# Side-chain substitutions in a minibinder for L-rhamnose mutarotase

The target was a bacterial L-rhamnose mutarotase.

Target sequence: MIRQGLVLRLKPGALAEYVRHHDSIPTDWPDLAAALKVSGVKTIRTFEADPLLFLYAEVDDEGAFARLWDSDPHKKWAQVMAPLIELDADNKPDARFIPQVFNFEA

Starting minibinder sequence: NRRRLRRRRLSLEEWMEVYLEAIEEFERLAKEDKDDAIEFIKEYAEDYELDEDLLEELLEEIKKEDSPKAIKEKFMIFLYKNFGPFFLALI

Predicted complex (target, then binder):
């Protein structure tokens, strides 16, 4: 089990559309939901402090997101997400990995 | 390679295609001639200034691997280690 944190910045005004697309996954993107599962993505939890998103994911192994990226449903999904994400100076998503610094299990 | 000195700024859409097209080209080469696939990775890593230690590790792993499918997965993991936040930011 690998735990991965990410912070990313949305474009101004993009939050509502970002949320709408994700809420639609069970009904409009069943192939994406299947690709997430087959790739080994166990959970994704995303929290917002507009325009920032804080994503926490649990995946089976280090290849999970690479397998997802190579899937046809994710290729289509990435085109939908691309216009919503703020860019850095190199025109890559303005995002970075954030490390876990605490874990508590009751 | 003069490409690395002249083309440093890509659009987001071009970045997305760089990863997907690299995977496709690498897979094609690995099925035909692993030495050509290795040369492709070296040129690709130089062009995009990817991590040299990760590249060396990848090349050592690929030399031991005969399955094109397994070689493709190792290359994809290498790309993820170099571009990680990119892959998650578009989920």
């Amino acid at each position: 089990m690998i735990r991965q944190g990410l912070v990313l910045r949305l474009k101004p005004g993009a939050l509502a559309e970002y949320v709408r697309h994700h809420d639609s996954i069970p009904t409009d993107w069943p192939d994406l939901a299947a690709a997430l599962k087959v790739s080994g993505v166990k959970t994704i939890r995303t929290f917002e402090a507009d325009p920032l998103l804080f994503l926490y994911a649990e995946v089976d192994d280090e290849g999970a997101f690479a397998r997802l990226w190579d899937s046809d449903p994710h290729k289509k999904w990435a085109q939908v997400m691309a216009p919503l994400i703020e860019l850095d100076a190199d025109n890559k998503p303005d995002a970075r990995f954030i490390p876990q610094v605490f874990n508590f299990e009751a | 390679n003069r490409r690395r000195l002249r083309r440093r700024r890509l659009s987001l859409e071009e970045w997305m295609e760089v990863y997907l097209e690299a995977i496709e080209e690498f897979e094609r080469l690995a099925k035909e001639d692993k030495d050509d696939a290795i040369e492709f990775i070296k040129e690709y890593a130089e062009d995009y200034e990817l991590d040299e230690d990760l590249l060396e590790e990848l090349l050592e792993e690929i030399k031991k691997e005969d399955s094109p499918k397994a070689i493709k997965e190792k290359f994809m993991i290498f790309l993820y280690k170099n571009f990680g936040p990119f892959f998650l930011a578009l989920i």

All structures and binding outcomes here were predicted by computation, and none was measured.

## 1. Leu20Trp

With Leu20Trp, in binder helix 2, predicted affinity rose above that of the starting design. Leucine had rested against target Trp69 and Lys75. Tryptophan kept both neighbours, reached target Ala78 and formed a hydrogen bond to the backbone of target Trp69. Elsewhere, binder Glu24 gained a salt bridge with target Lys75.

The indole ring probably suited this site because it combines a broad nonpolar face with a hydrogen bond donor. The substitution was carried forward.

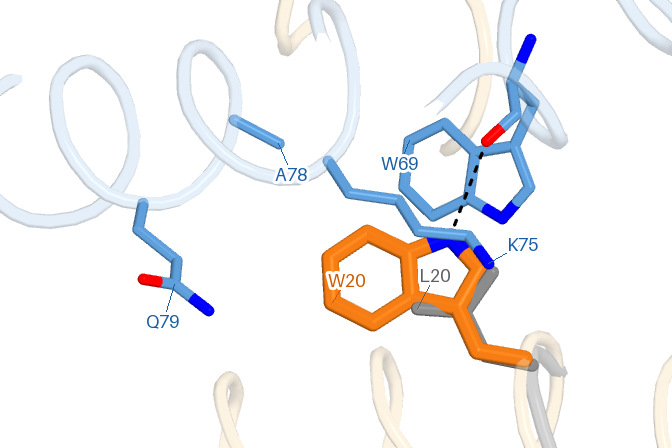
Leu20Trp is shown with the old side chain in gray, the new one in orange, and target Trp69, Lys75, Ala78 and Gln79 in blue. The close-ups each come from a single predicted structure, whose polar contacts are dashed; the text goes by what most predictions agree on, which may be fewer bonds.

## 2. Leu88Ile

Leu88Ile, in binder helix 5, made the modelled interaction stronger than in the best design so far. Leucine had sat among target Leu6, Phe65 and Phe97, and isoleucine added target Leu55 to this hydrophobic cluster. The two side chains are isomers that branch at different carbons, so the gain probably came from shape. This substitution was kept alongside Leu20Trp.

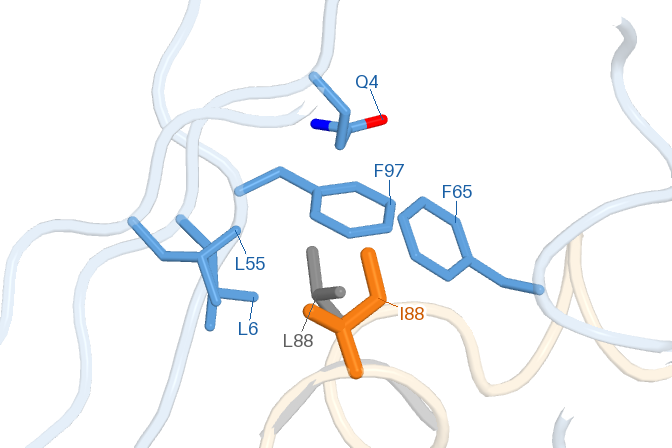
Leu88Ile is shown among target Gln4, Leu6, Leu55, Phe65 and Phe97.

## 3. Phe86Tyr

Phe86Tyr, also in helix 5, was predicted to destabilize the complex. Phenylalanine had contacted target Trp69, Lys92 and Pro93, whereas tyrosine lost Trp69. A hydroxyl needs room and is costly to bury without a partner, so it may have displaced the ring. The binder retained Phe86.

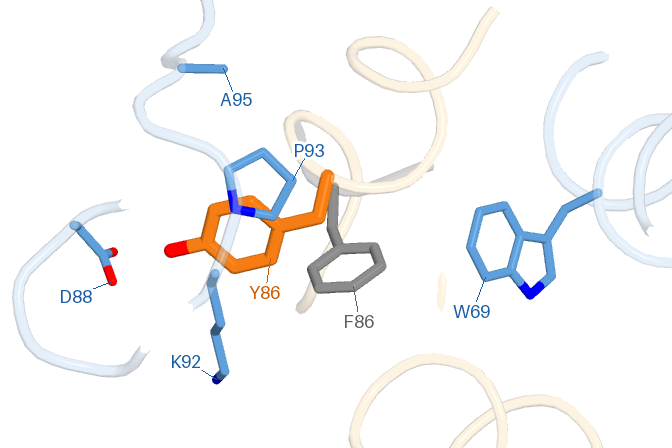
Phe86Tyr appears with nearby target residues, including Trp69, Lys92 and Pro93.

## 4. Leu10Gln+Leu12Lys

Predicted affinity fell sharply with Leu10Gln+Leu12Lys, and the variant was discarded. Binder Leu10, in a loop, had made a backbone hydrogen bond to target Asn91, which glutamine only grazed. In helix 2, binder Leu12 had lain against target Ala82, Leu87 and Pro93, and lysine gave up Pro93. Binder Trp15 also lost its hydrogen bond to the backbone of target Asp90.

A charge on a nonpolar patch was a plausible cause, although the effects of the two substitutions could not be separated.

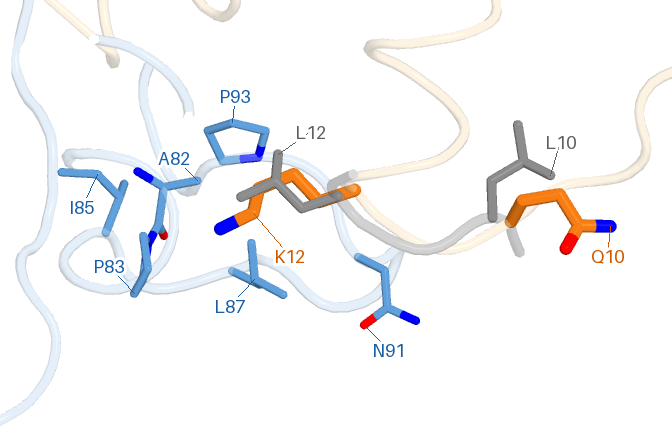
Leu10Gln+Leu12Lys is shown with target residues including Ala82, Leu87, Asn91 and Pro93.

## 5. Glu24Asp+Phe87Met

Glu24Asp+Phe87Met scored about level with the best design so far and was not adopted. In binder helix 2, the shorter Asp24 lost the salt bridge to target Lys75 and lay near the like charge of target Asp70. In helix 5, methionine preserved phenylalanine's contacts with target Ala66 and Trp69. Gains elsewhere, including a hydrogen bond from binder Tyr80 to target Gln4, may have offset the poorer charge pairing.

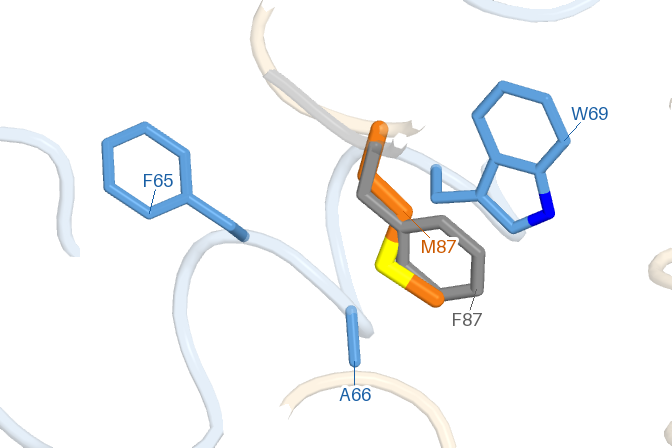
Phe87Met is shown beside target Phe65, Ala66 and Trp69.

## 6. Ile77Arg

The modelled interaction got weaker with Ile77Arg, in binder helix 5. Isoleucine had fitted against target Glu62 and Gly63. Arginine stayed beside Glu62 and formed a salt bridge with target Asp61, but left Gly63. Charged groups must shed water to pair, so the new bridge may have been worth less than the close fit it replaced. The binder kept Ile77.

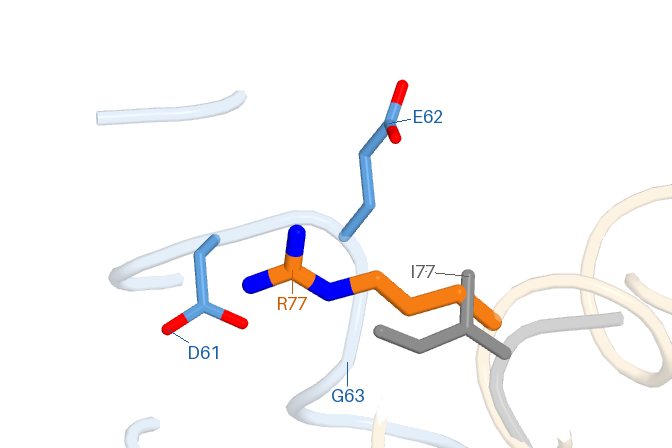
Ile77Arg appears next to target Asp61, Glu62 and Gly63.

## 7. Gly84Tyr

Gly84Tyr, in binder helix 5, scored far below the best design so far and was dropped. Glycine had only skimmed target Phe97, while tyrosine lay against both Arg96 and Phe97. However, binder Pro85 lost those same partners, and binder Ile88 lost target Leu55. The bulky ring seemed to make its contacts by crowding out its neighbours.

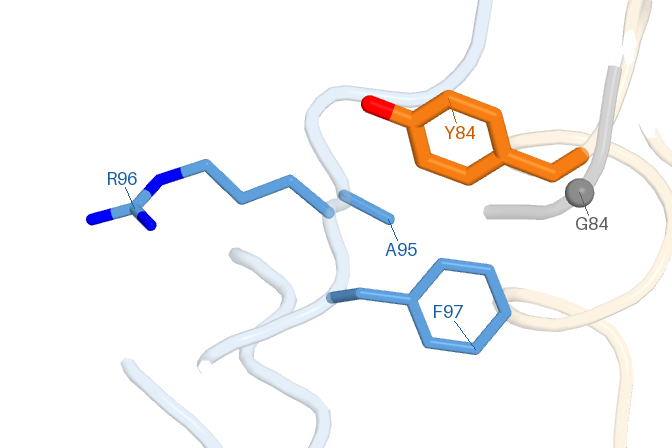
Gly84Tyr is shown with target Ala95, Arg96 and Phe97.

## 8. Trp20Glu

With Trp20Glu, in binder helix 2, predicted affinity fell. Glutamate still touched target Lys75, without forming a salt bridge, but lost the contacts with target Trp69 and Ala78, including the backbone hydrogen bond. As in the comparison with leucine, the site appeared to reward the indole's breadth and its donor group. Tryptophan stayed.

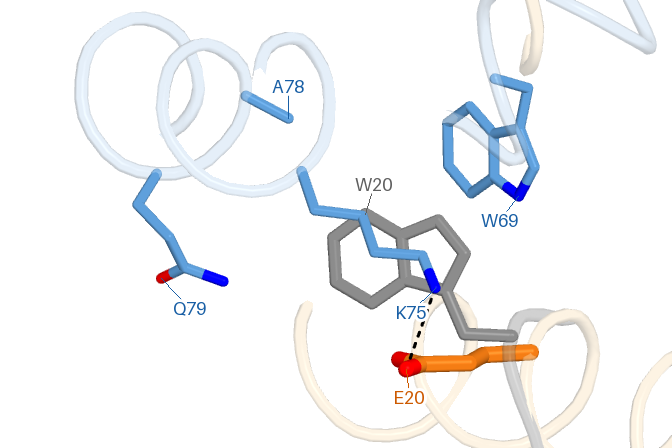
Trp20Glu is shown beside target Trp69, Lys75, Ala78 and Gln79.

## 9. Tyr19Asp+Lys81His

Tyr19Asp+Lys81His left predicted affinity essentially unchanged, and neither substitution was kept. In binder helix 2, aspartate touched target Trp69 as tyrosine had. In helix 5, histidine replaced lysine's salt bridge to target Glu62 with a hydrogen bond. Both positions held on to their partners, which may explain why such different chemistry was tolerated.

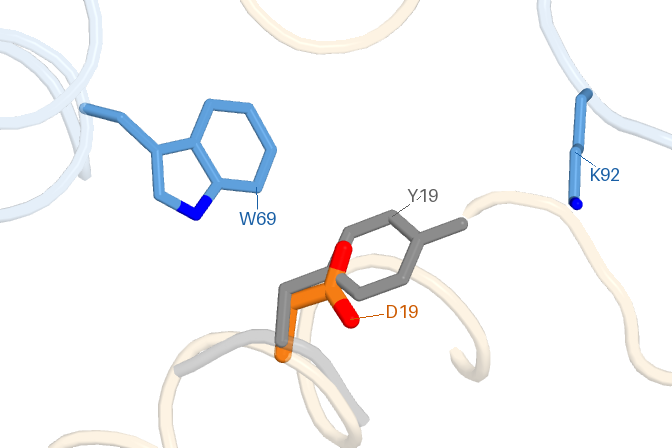
Tyr19Asp appears with target Trp69 and Lys92.

## 10. Lys81Glu+Ile91Val

The modelled interaction held steady with Lys81Glu+Ile91Val, so the best design so far remained in place. Binder Glu81 put a negative charge near target Glu62, where lysine had formed a salt bridge. At the binder's C terminus, valine preserved isoleucine's backbone hydrogen bond to target His22 and its contacts with target Phe65 and Leu68. The salt bridge probably contributed little, although new contacts elsewhere could have masked its loss.

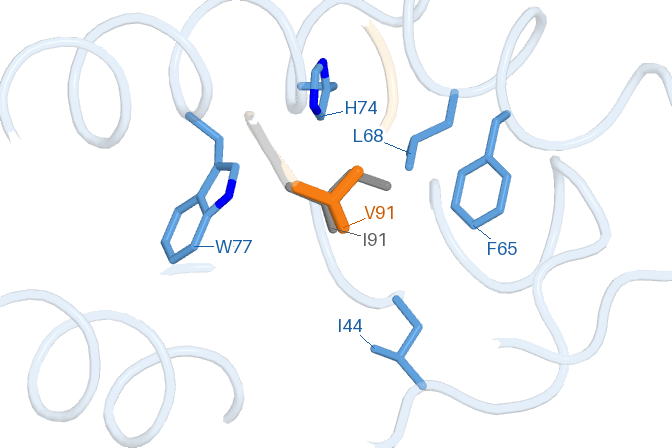
Ile91Val is shown among target Ile44, Phe65, Leu68, His74 and Trp77.

## 11. Arg6Glu

Arg6Glu, in binder helix 1, made no appreciable difference to predicted affinity and was not retained. Neither side chain had a lasting contact with the target, which probably explained why the charge reversal mattered so little.

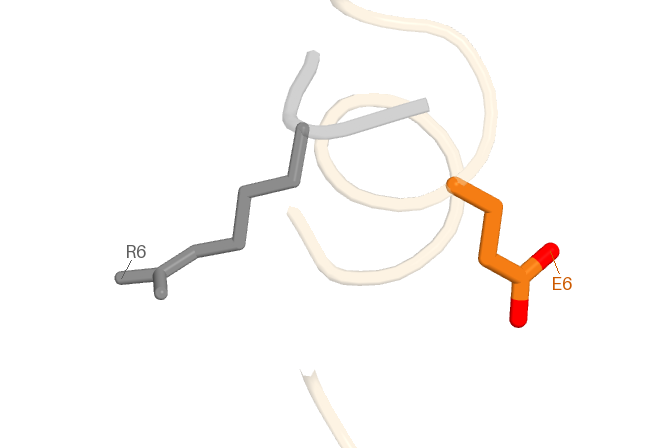
Arg6Glu is shown with the old binder overlaid on the new pose and no target residue near enough to draw.

## 12. Met16Tyr+Phe87Val

Met16Tyr+Phe87Val was predicted to destabilize the complex greatly and was rejected. In helix 2, binder Met16 had stretched across target Trp69, Ala78 and Gln79. Tyrosine kept Trp69 and hydrogen bonded to the Ala78 backbone, but lost Gln79. In helix 5, binder Val87 still met target Trp69 while trading target Ala66 for Phe65.

A rigid ring may have fitted less well than flexible methionine, and valine is both smaller than phenylalanine and poorly suited to helices. Either or both could have been responsible.

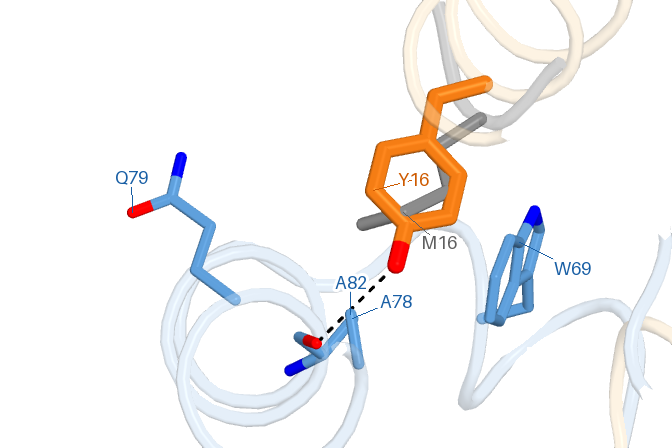
Met16Tyr is shown with target Trp69, Ala78, Gln79 and Ala82.

## 13. Glu13Asp+Ala89Met

With Glu13Asp+Ala89Met, the modelled interaction became much weaker, and the pair was set aside. In binder helix 2, aspartate lost glutamate's marginal contact with target Ala82. In helix 5, methionine kept alanine's contact with target Pro93 and reached target Ile85. Despite other gains, binder Met16 lost target Ala78 and Gln79, and binder Leu90 lost its backbone hydrogen bond to target His74.

The longer methionine may have wedged this region apart, but it was not tested alone.

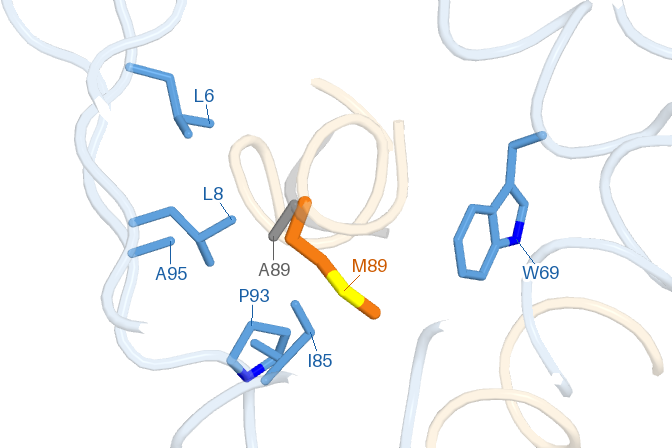
Ala89Met appears among target residues including Trp69, Ile85 and Pro93.

## 14. Ile23Arg

Predicted affinity fell steeply with Ile23Arg, in binder helix 2. Isoleucine had only brushed target Trp69 and Asp70, whereas arginine lay against Asp70 and formed a salt bridge with it. Meanwhile, binder Glu73 lost its close packing with target Arg67, and binder Leu90 lost its backbone hydrogen bond to target His74.

Arginine may have disturbed the surrounding fit, though the contacts did not fully explain so large a loss. The binder retained Ile23.

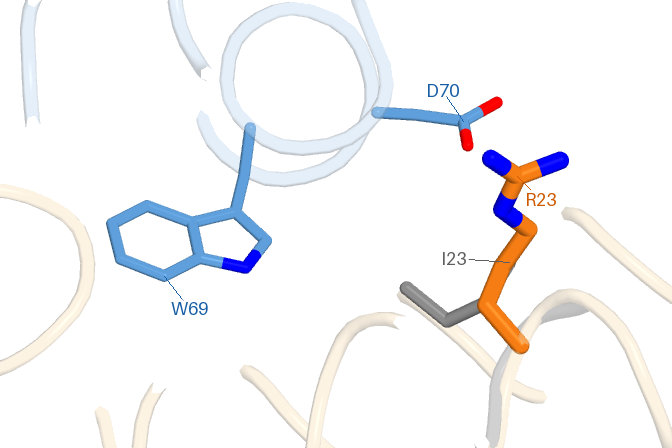
Ile23Arg is shown beside target Trp69 and Asp70.

## 15. Tyr19Leu+Tyr44Phe

Tyr19Leu+Tyr44Phe scored above the best design so far, and both substitutions were carried forward. In binder helix 2, leucine took over tyrosine's contact with target Trp69. Binder position 44, in helix 3, had no persistent target contact before or after. Elsewhere, binder Arg9 reached target Asn91, binder Met16 reached target Ala82, and binder Tyr80 hydrogen bonded to target Gln4.

Leucine may have let the helix settle better, or phenylalanine may have adjusted the binder's own packing. Neither could be given the credit alone.

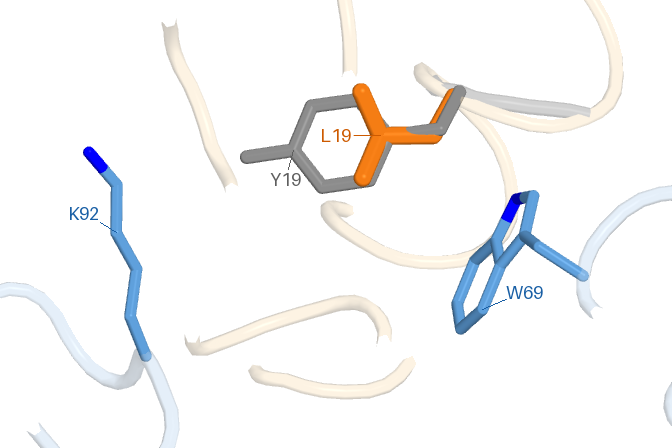
Tyr19Leu is shown with target Trp69 and Lys92.

## 16. Lys72Thr+Phe86Met

Lys72Thr+Phe86Met, both in binder helix 5, left the predicted stability of the complex about the same and was not adopted. Threonine gave up lysine's salt bridge with target Asp70. Methionine kept target Trp69 and Pro93 but lost target Lys92, which binder Phe83 picked up. Since the lower-scoring Phe86Tyr had lost Trp69 instead, that contact was plausibly the more valuable one.

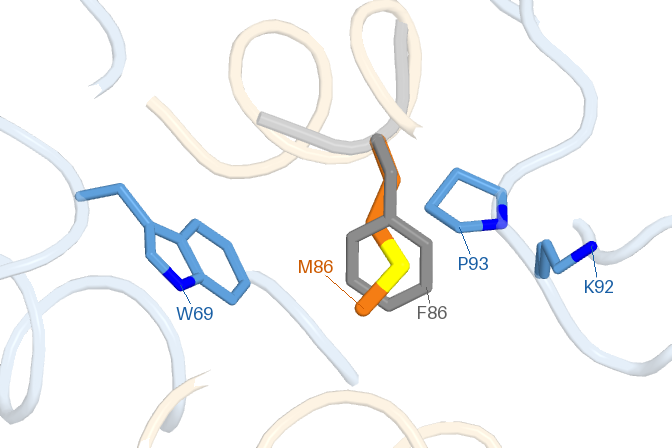
Phe86Met appears beside target Trp69, Lys92 and Pro93.

## 17. Leu10Tyr

Leu10Tyr scored on a par with the best design so far and was not kept. With either side chain, this binder loop residue made its backbone hydrogen bond to target Asn91. That suggested a position working mainly through its main chain, and it hinted, without proof, that Leu12Lys had been the more costly half of Leu10Gln+Leu12Lys.

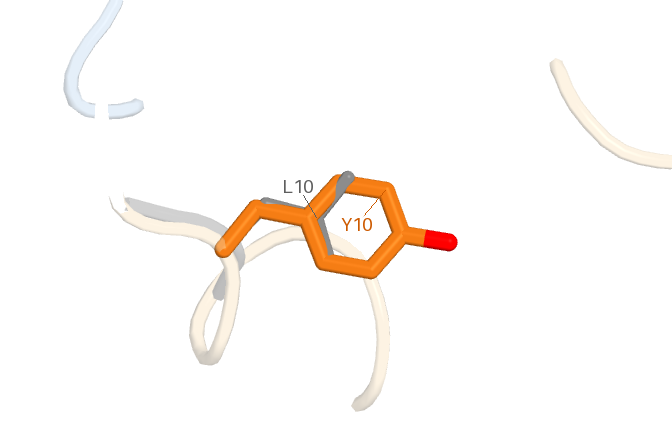
Leu10Tyr is shown with no target residue close enough to draw.

## 18. Phe83Trp

Predicted affinity was about unchanged by Phe83Trp, in binder helix 5. Both rings made only glancing contact with target Lys92, so the larger indole apparently found no useful extra surface. The binder kept Phe83.

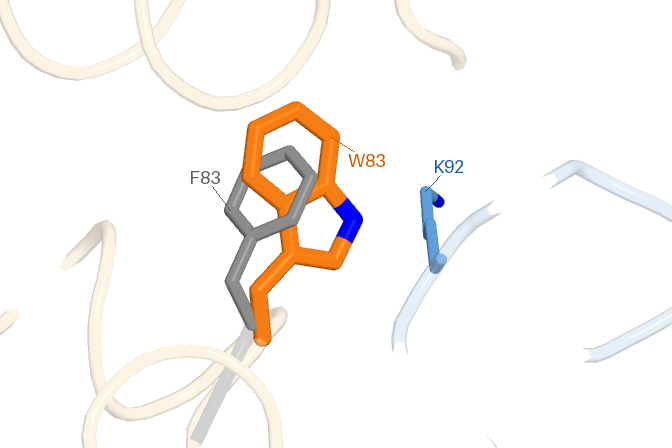
Phe83Trp is shown next to target Lys92.

## The resulting design

The best design overall was variant 15, which carried Tyr19Leu+Leu20Trp+Tyr44Phe+Leu88Ile. It scored far above the starting design, and its interface was predicted with confidence.

Final sequence: NRRRLRRRRLSLEEWMEVLWEAIEEFERLAKEDKDDAIEFIKEFAEDYELDEDLLEELLEEIKKEDSPKAIKEKFMIFLYKNFGPFFIALI

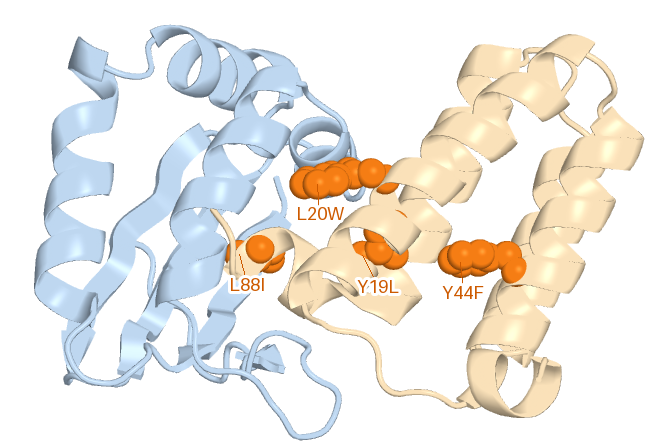
The whole final complex is shown with the target in pale blue, the binder in pale orange and the side chains that differ from the start as orange spheres.

## What this target wants from a binder

The predictions favored nonpolar side chains around target Trp69, supplied by binder Met16, Leu19, Trp20, Phe86, Phe87 and Leu90. Tryptophan was the best residue tried at binder position 20, where it offered both broad contact and a hydrogen bond. Methionine was tolerated at binder positions 86 and 87 in paired substitutions.

The target's hydrophobic patch of Leu6, Leu55, Phe65 and Phe97 favored isoleucine over leucine at binder position 88, with binder Tyr80, Pro85 and Ile91 covering parts of the same surface. Nonpolar binder Leu12 covered target Ala82, Leu87 and Pro93, while binder Arg9, Leu10 and Trp15 hydrogen bonded to the target loop from Ala89 to Asn91.

The predictions disfavored bulk at binder Gly84, a hydroxyl on binder Phe86, glutamate in place of binder Trp20, and arginine in place of binder Ile23 or Ile77. Paired substitutions also cast doubt on Leu10Gln+Leu12Lys, Met16Tyr+Phe87Val and Glu13Asp+Ala89Met. Variants that lost salt bridges at binder positions 24, 72 or 81 scored about the same, while those that added one through arginine scored lower. Overall, the predictions favored well-fitted hydrophobic side chains over extra charge pairs.